Side-chain swaps in a minibinder against a helix-turn-helix protein

The target is a helix-turn-helix protein from Eubacteriales.

Target sequence: MNMEIKDRIKELRESTGMNRKEFCEYFGIPYRTVTEWERGTRKMPDYVFRLLAYKIKMENFAGKEEANEESDN

Starting binder sequence: MSRRARRRFARLLDELAEDLRAIAARLEAAGDSPETRDDAEIVRNLALGFARFAEKYGDEEQAREIRRLARLFEN

The predicted pose of the binder on its target:
Amino acid sequence: MNMEIKDRIKELRESTGMNRKEFCEYFGIPYRTVTEWERGTRKMPDYVFRLLAYKIKMENFAGKEEANEESDN
Amino acid sequence: MSRRARRRFARLLDELAEDLRAIAARLEAAGDSPETRDDAEIVRNLALGFARFAEKYGDEEQAREIRRLARLFEN
């Protein structure tokens, strides 16, 4: 069963534990745009989705490096 | 940072740079429309953040490449 992009973006947001308002502020995206993406009334380009995933992955990396910095010192 | 973390991060930045190059080509080919401009703005803002991240955690060459790519989305 194929997941539509609207379902994938909602799953991504929920995996971060953020509500829509937090998600919009985190990425700097208008609230209406995210709402329309999740409702399927606006198609989110696949490359935008990938960039959002990159940001989440990089932020997780940064958090891990801060902990490792303390350990390395 | 640790050697393992550096290698993992370097691979992530290379993947990102590849995607940014492809995205720039797609936006160029898509032409100018309200939807394309909105998408390009989102991409630009994310790419600027990626450039700052690469400057802090990546090597100098990768950071320059990500910064160069981010400028492709400026209007």
């Amino acid at each position: 069963m194929n997941m539509e992009i609207k379902d994938r973006i909602k799953e991504l947001r929920e995996s971060t534990g953020m509500n829509r308002k937090e998600f919009c502020e985190y990425f700097g995206i208008p609230y209406r745009t995210v709402t329309e993406w999740e409702r399927g009334t606006r198609k989110m380009p696949d490359y935008v989705f990938r960039l959002l995933a990159y940001k989440i992955k990089m932020e997780n990396f940064a958090g891990k490096e801060e902990a490792n910095e303390e350990s390395d010192n | 940072m640790s050697r393992r973390a550096r290698r993992r991060f370097a691979r992530l930045l290379d993947e990102l740079a590849e995607d940014l190059r492809a995205i720039a080509a797609r936006l160029e080919a898509a032409g100018d429309s309200p939807e394309t401009r909105d998408d390009a703005e989102i991409v630009r803002n994310l790419a600027l953040g990626f450039a700052r991240f690469a400057e802090k955690y990546g090597d100098e060459e990768q950071a320059r490449e990500i910064r160069r790519l981010a400028r492709l989305f400026e209007n």

All structures and binding outcomes here are computed predictions, not measurements.

Trial 1 makes D38->N and L46->Y in the binder's second helix, and predicted binding is worse than for the starting design, which remains the baseline. Neutral N38 gives up a salt bridge to target R42. Y46 keeps leucine's nonpolar partners and hydrogen-bonds to the backbone of target F27, but binder L20 loses target L51. Either swap could be responsible.

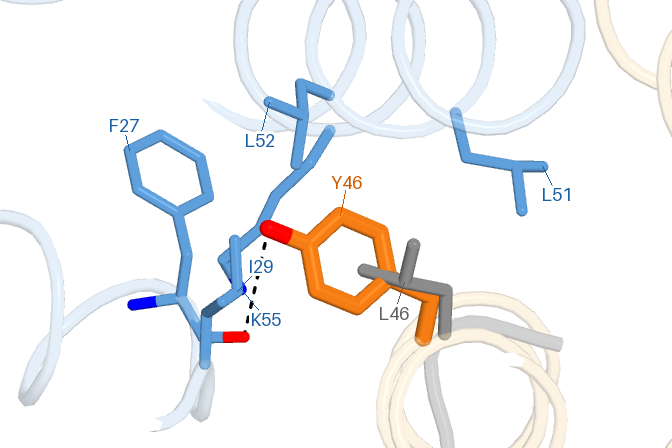
L46->Y beside target F27, L51, L52 and K55, with the old side chain gray, the new one orange and target residues blue. These views use one predicted model apiece and draw its polar contacts as dashes; some don't hold up in repeat predictions, and the text doesn't count them.

When F9->L, E15->I and D39->L enter the baseline in trial 2, predicted binding improves. In the first helix, L9 still meets target F61, while I15 loses a hydrogen bond to target Y54. In the second, L39 stays against target P45, plausibly suiting that nonpolar ring, and binder E35 replaces D39 in pairing with target R42. All three swaps carry forward.

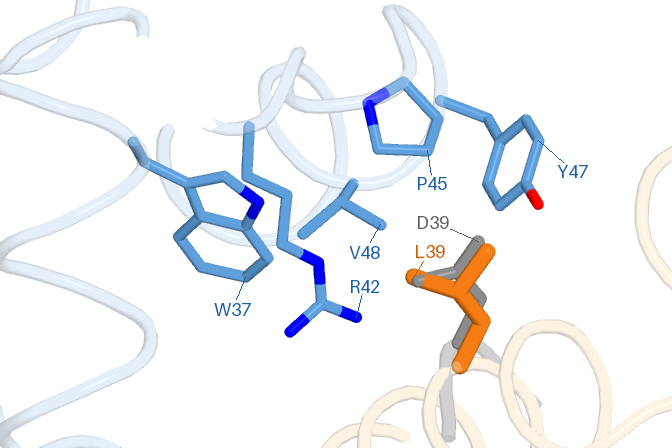
D39->L near target W37, R42 and P45.

In trial 3, the predicted effect of R8->K, D38->N and F50->W is a large reduction in binding, so the baseline stays. K8 only grazes target F61, and N38 forfeits the salt bridge to target R42. In the second helix, W50 loses target L51, perhaps because the larger ring fits differently.

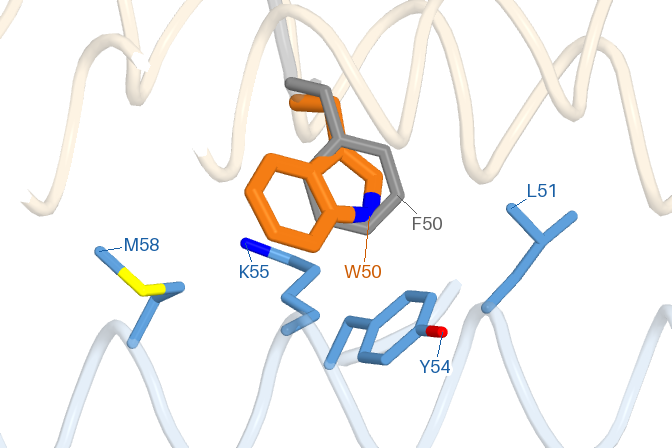
F50->W among target L51, Y54, K55 and M58.

Trial 4 sets R26->K, in the first helix, against the baseline, and modelled binding is equivalent. Lysine still lies along target Y47 but drops the salt bridge to target D46, suggesting that this pairing adds little. The baseline keeps R26.

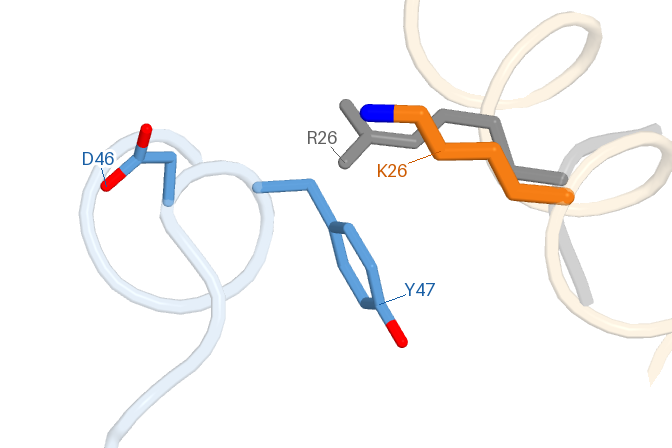
R26->K beside target D46 and Y47.

When trial 5 introduces L12->Q, I23->V and E35->A, predicted binding weakens and the baseline stands. In the first helix, Q12 loses target K57, and the shorter V23 reaches target Y47 but no longer L51. In the second, A35 has no charge to offer target R42.

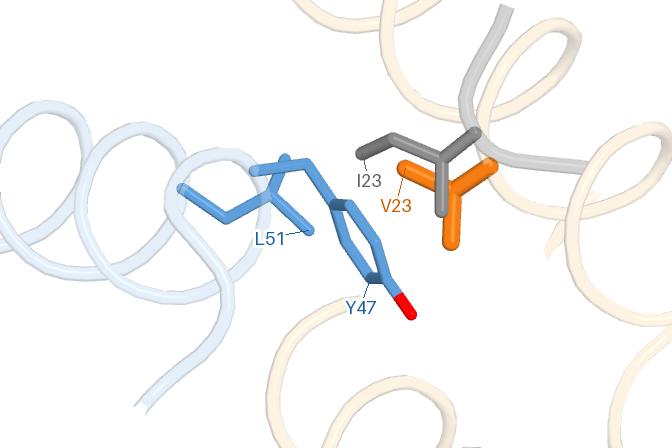
I23->V beside target Y47 and L51.

The computed effect of R26->M and L46->M in trial 6 is reduced binding, and neither is kept. M26 loses the salt bridge to target D46, while M46 holds target L51 and L52 but loses F27. Since that bridge seemed dispensable in trial 4, the lost aromatic contact is the likelier cause.

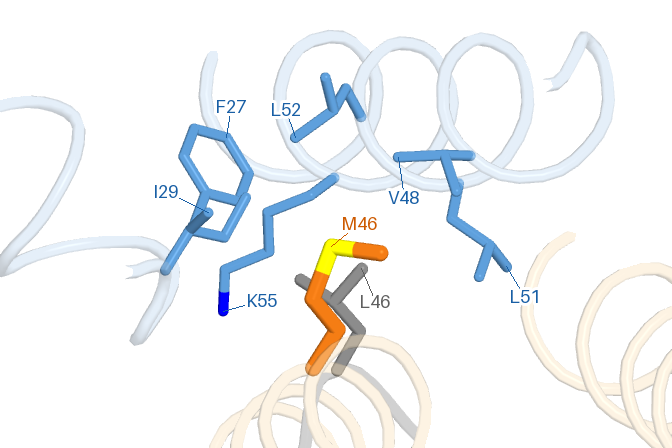
L46->M among target F27, L51 and L52.

Trial 7 compares L12->Y, I23->V and E35->G with the baseline, and predicted binding is worse. Y12 preserves contact with target K57 and M58, but V23 again misses target L51 and G35 cannot pair with target R42. These losses echo trial 5, though their effects cannot be separated. The baseline holds.

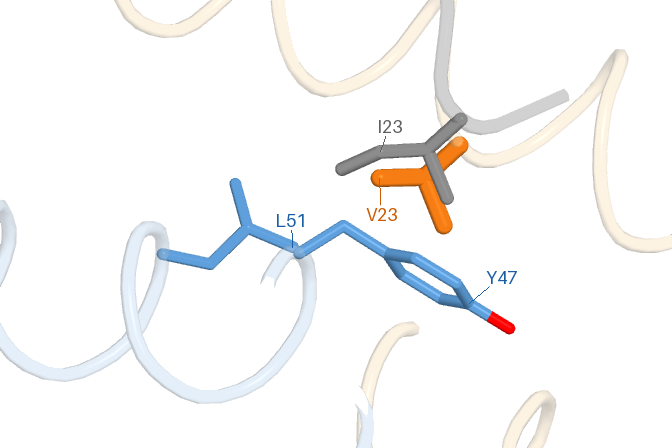
I23->V with target Y47 and L51.

When L16->W and I23->Y enter the first helix in trial 8, predicted binding weakens greatly, and both are dropped. W16 trades target M58 for L51, while Y23 trades target L51 for V48. The large rings may fit poorly where the helix already lies close to the target.

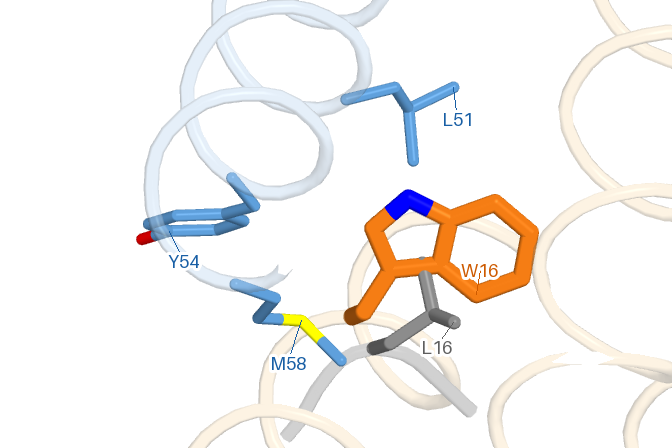
L16->W among target L51, Y54 and M58.

In trial 9, the expected effect of L9->E and I15->V is a large loss of binding, leaving the baseline unchanged. V15, like isoleucine, only brushes target Y54. E9 still touches target F61, but placing a carboxylate against an aromatic ring probably costs it favorable contact with water.

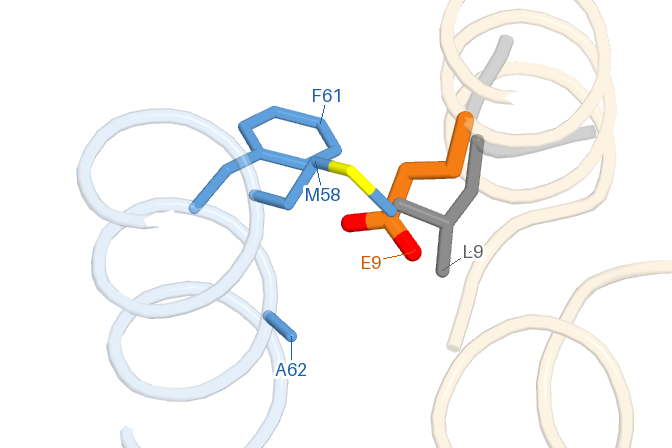
L9->E near target M58, F61 and A62.

Trial 10 makes A5->Y, E35->W and F53->Y, and predicted binding is far worse than the baseline's. Early in the first helix, Y5 loses target F61. W35 rests against target R42 without a salt bridge, and Y53, in the second helix, loses target A62. None is retained.

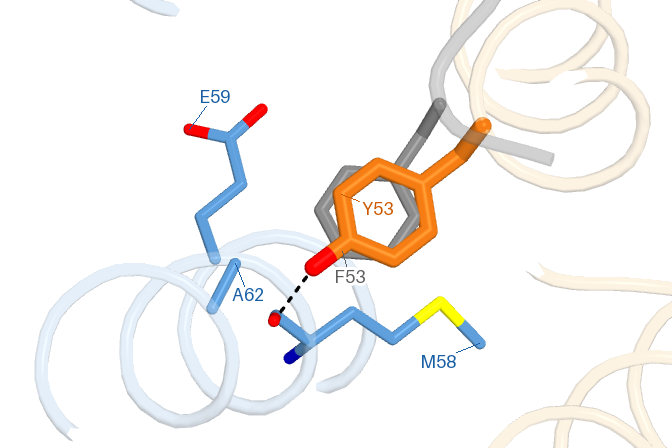
F53->Y beside target M58, E59 and A62.

When L16->V alone is introduced in trial 11, predicted binding improves, making this the baseline. Valine keeps target Y54 and releases M58, while binder I15 settles against target Y54 and binder N45 hydrogen-bonds to the backbone of target G28. The smaller residue may let the helices seat better, although both gains also appeared in trial 5 and cannot alone explain the result.

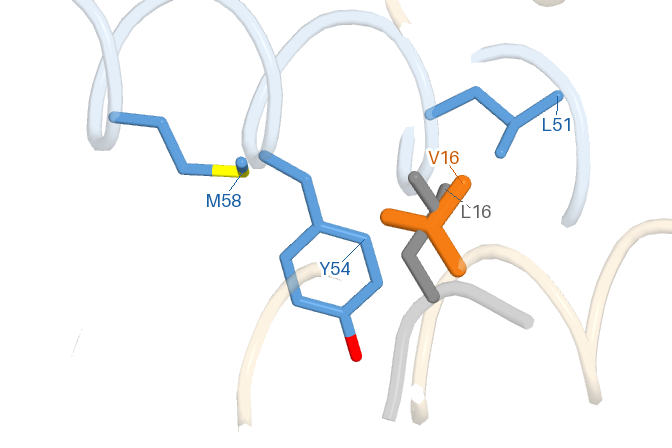
L16->V among target L51, Y54 and M58.

The modelled effect of A5->Y, L27->Y and I42->V in trial 12 is reduced binding, so the baseline stays. Y27, in the first helix, gains a hydrogen bond to target Y47, but Y5 again loses target F61. In the second helix, V42 keeps target I29 while losing P30 and W37, covering less of that nonpolar patch.

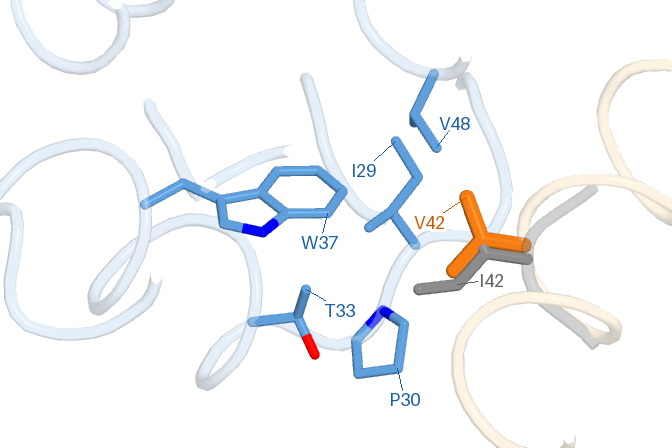
I42->V near target I29, P30 and W37.

Trial 13 tests D19->M, E35->W and I42->L, and computed binding is far worse than the baseline's. M19, in the first helix, and W35 replace salt bridges to target R50 and R42, respectively, with simple contact. L42 trades target P30 for V48. Removing both acids may be costly, and no swap is kept.

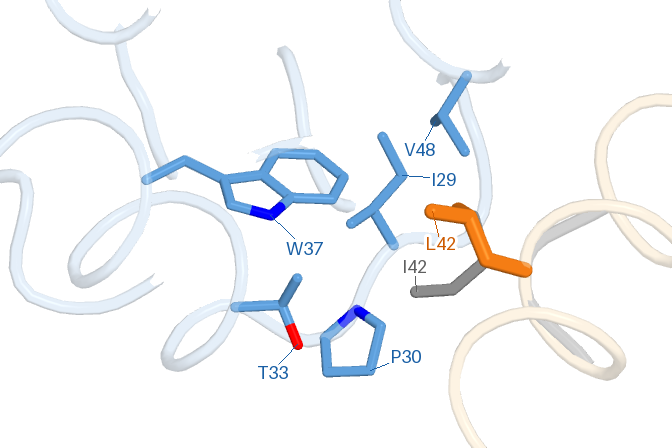
I42->L near target I29, P30, W37 and V48.

When trial 14 introduces L12->G and F50->N, predicted binding improves, and both join the baseline. G12 scarcely reaches target M58, which leucine touched, and N50 keeps target K55 while giving up L51, Y54 and M58. Binder N45 gains contact with target G28, but binder D19 loses its bridge to target R50. The contacts do not explain this improvement.

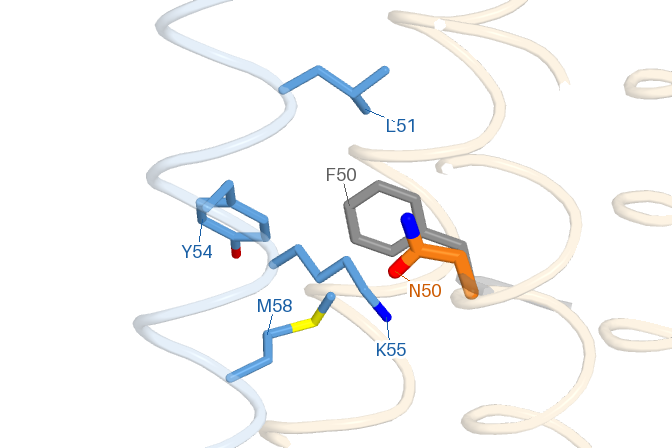
F50->N among target L51, Y54, K55 and M58.

In trial 15, the predicted effect of R8->E, L9->F and F53->W is a large reduction in binding, and the baseline stands. E8 nearly loses target F61, and F9 leaves it for target M58. W53 hydrogen-bonds to target E59 but loses M58. Uncovering target F61 may outweigh the new bond.

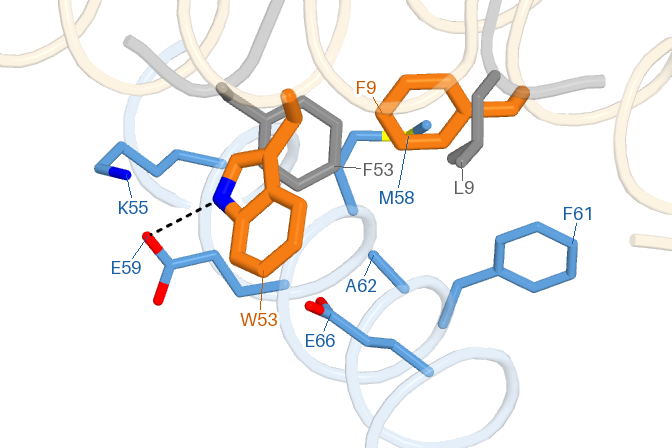
F53->W and L9->F near target M58, E59, F61 and A62.

Trial 16 makes R8->I and L13->Q in the first helix, and predicted binding is worse than the baseline's, so neither is kept. I8 maintains contact with target F61, while Q13 loses a faint contact with target M58. A polar residue here might disturb the binder's own core, though the contacts reveal little.

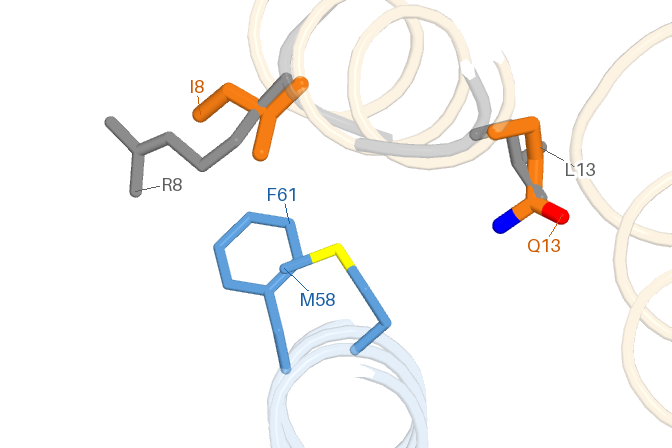
R8->I and L13->Q near target M58 and F61.

The best design is that of trial 14, which combines F9->L, L12->G, E15->I, L16->V, D39->L and F50->N and is predicted to bind far better than the start.

Final binder sequence: MSRRARRRLARGLDIVAEDLRAIAARLEAAGDSPETRDLAEIVRNLALGNARFAEKYGDEEQAREIRRLARLFEN

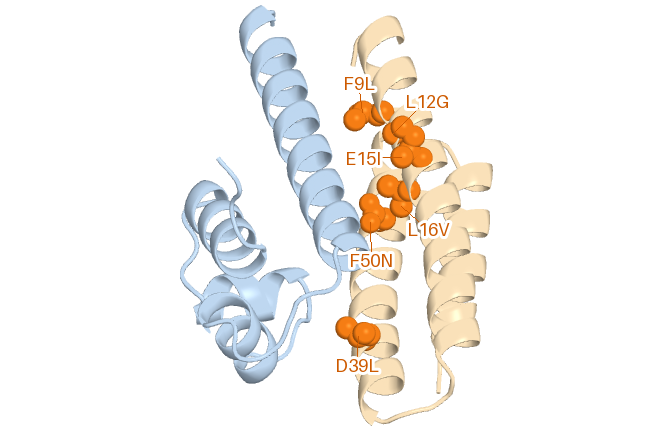
The final complex, with the target pale blue, the binder pale orange and side chains that differ from the start as orange spheres.

Against this target, the predictions favor nonpolar side chains of moderate or small size: binder A5 and L9 at target F61, binder I15 and V16 at target Y54, and binder I23 at target Y47 and L51. In the second helix they favor L39 at target P45, I42 at target I29, P30 and W37, and L46 at target F27, along with the larger F53 at target M58 and A62. Acids at binder positions 35 and 38 complement target R42, and binder G12 and N50 are favored as a pair.

The predictions disfavor variants with an acid beside target F61, a shortened side chain at binder position 23 or 42, or added aromatic bulk at binder positions 5, 16, 23, 46, 50 and 53. Only L16->V and R26->K were tested alone, so the other preferences are inferences from combined swaps.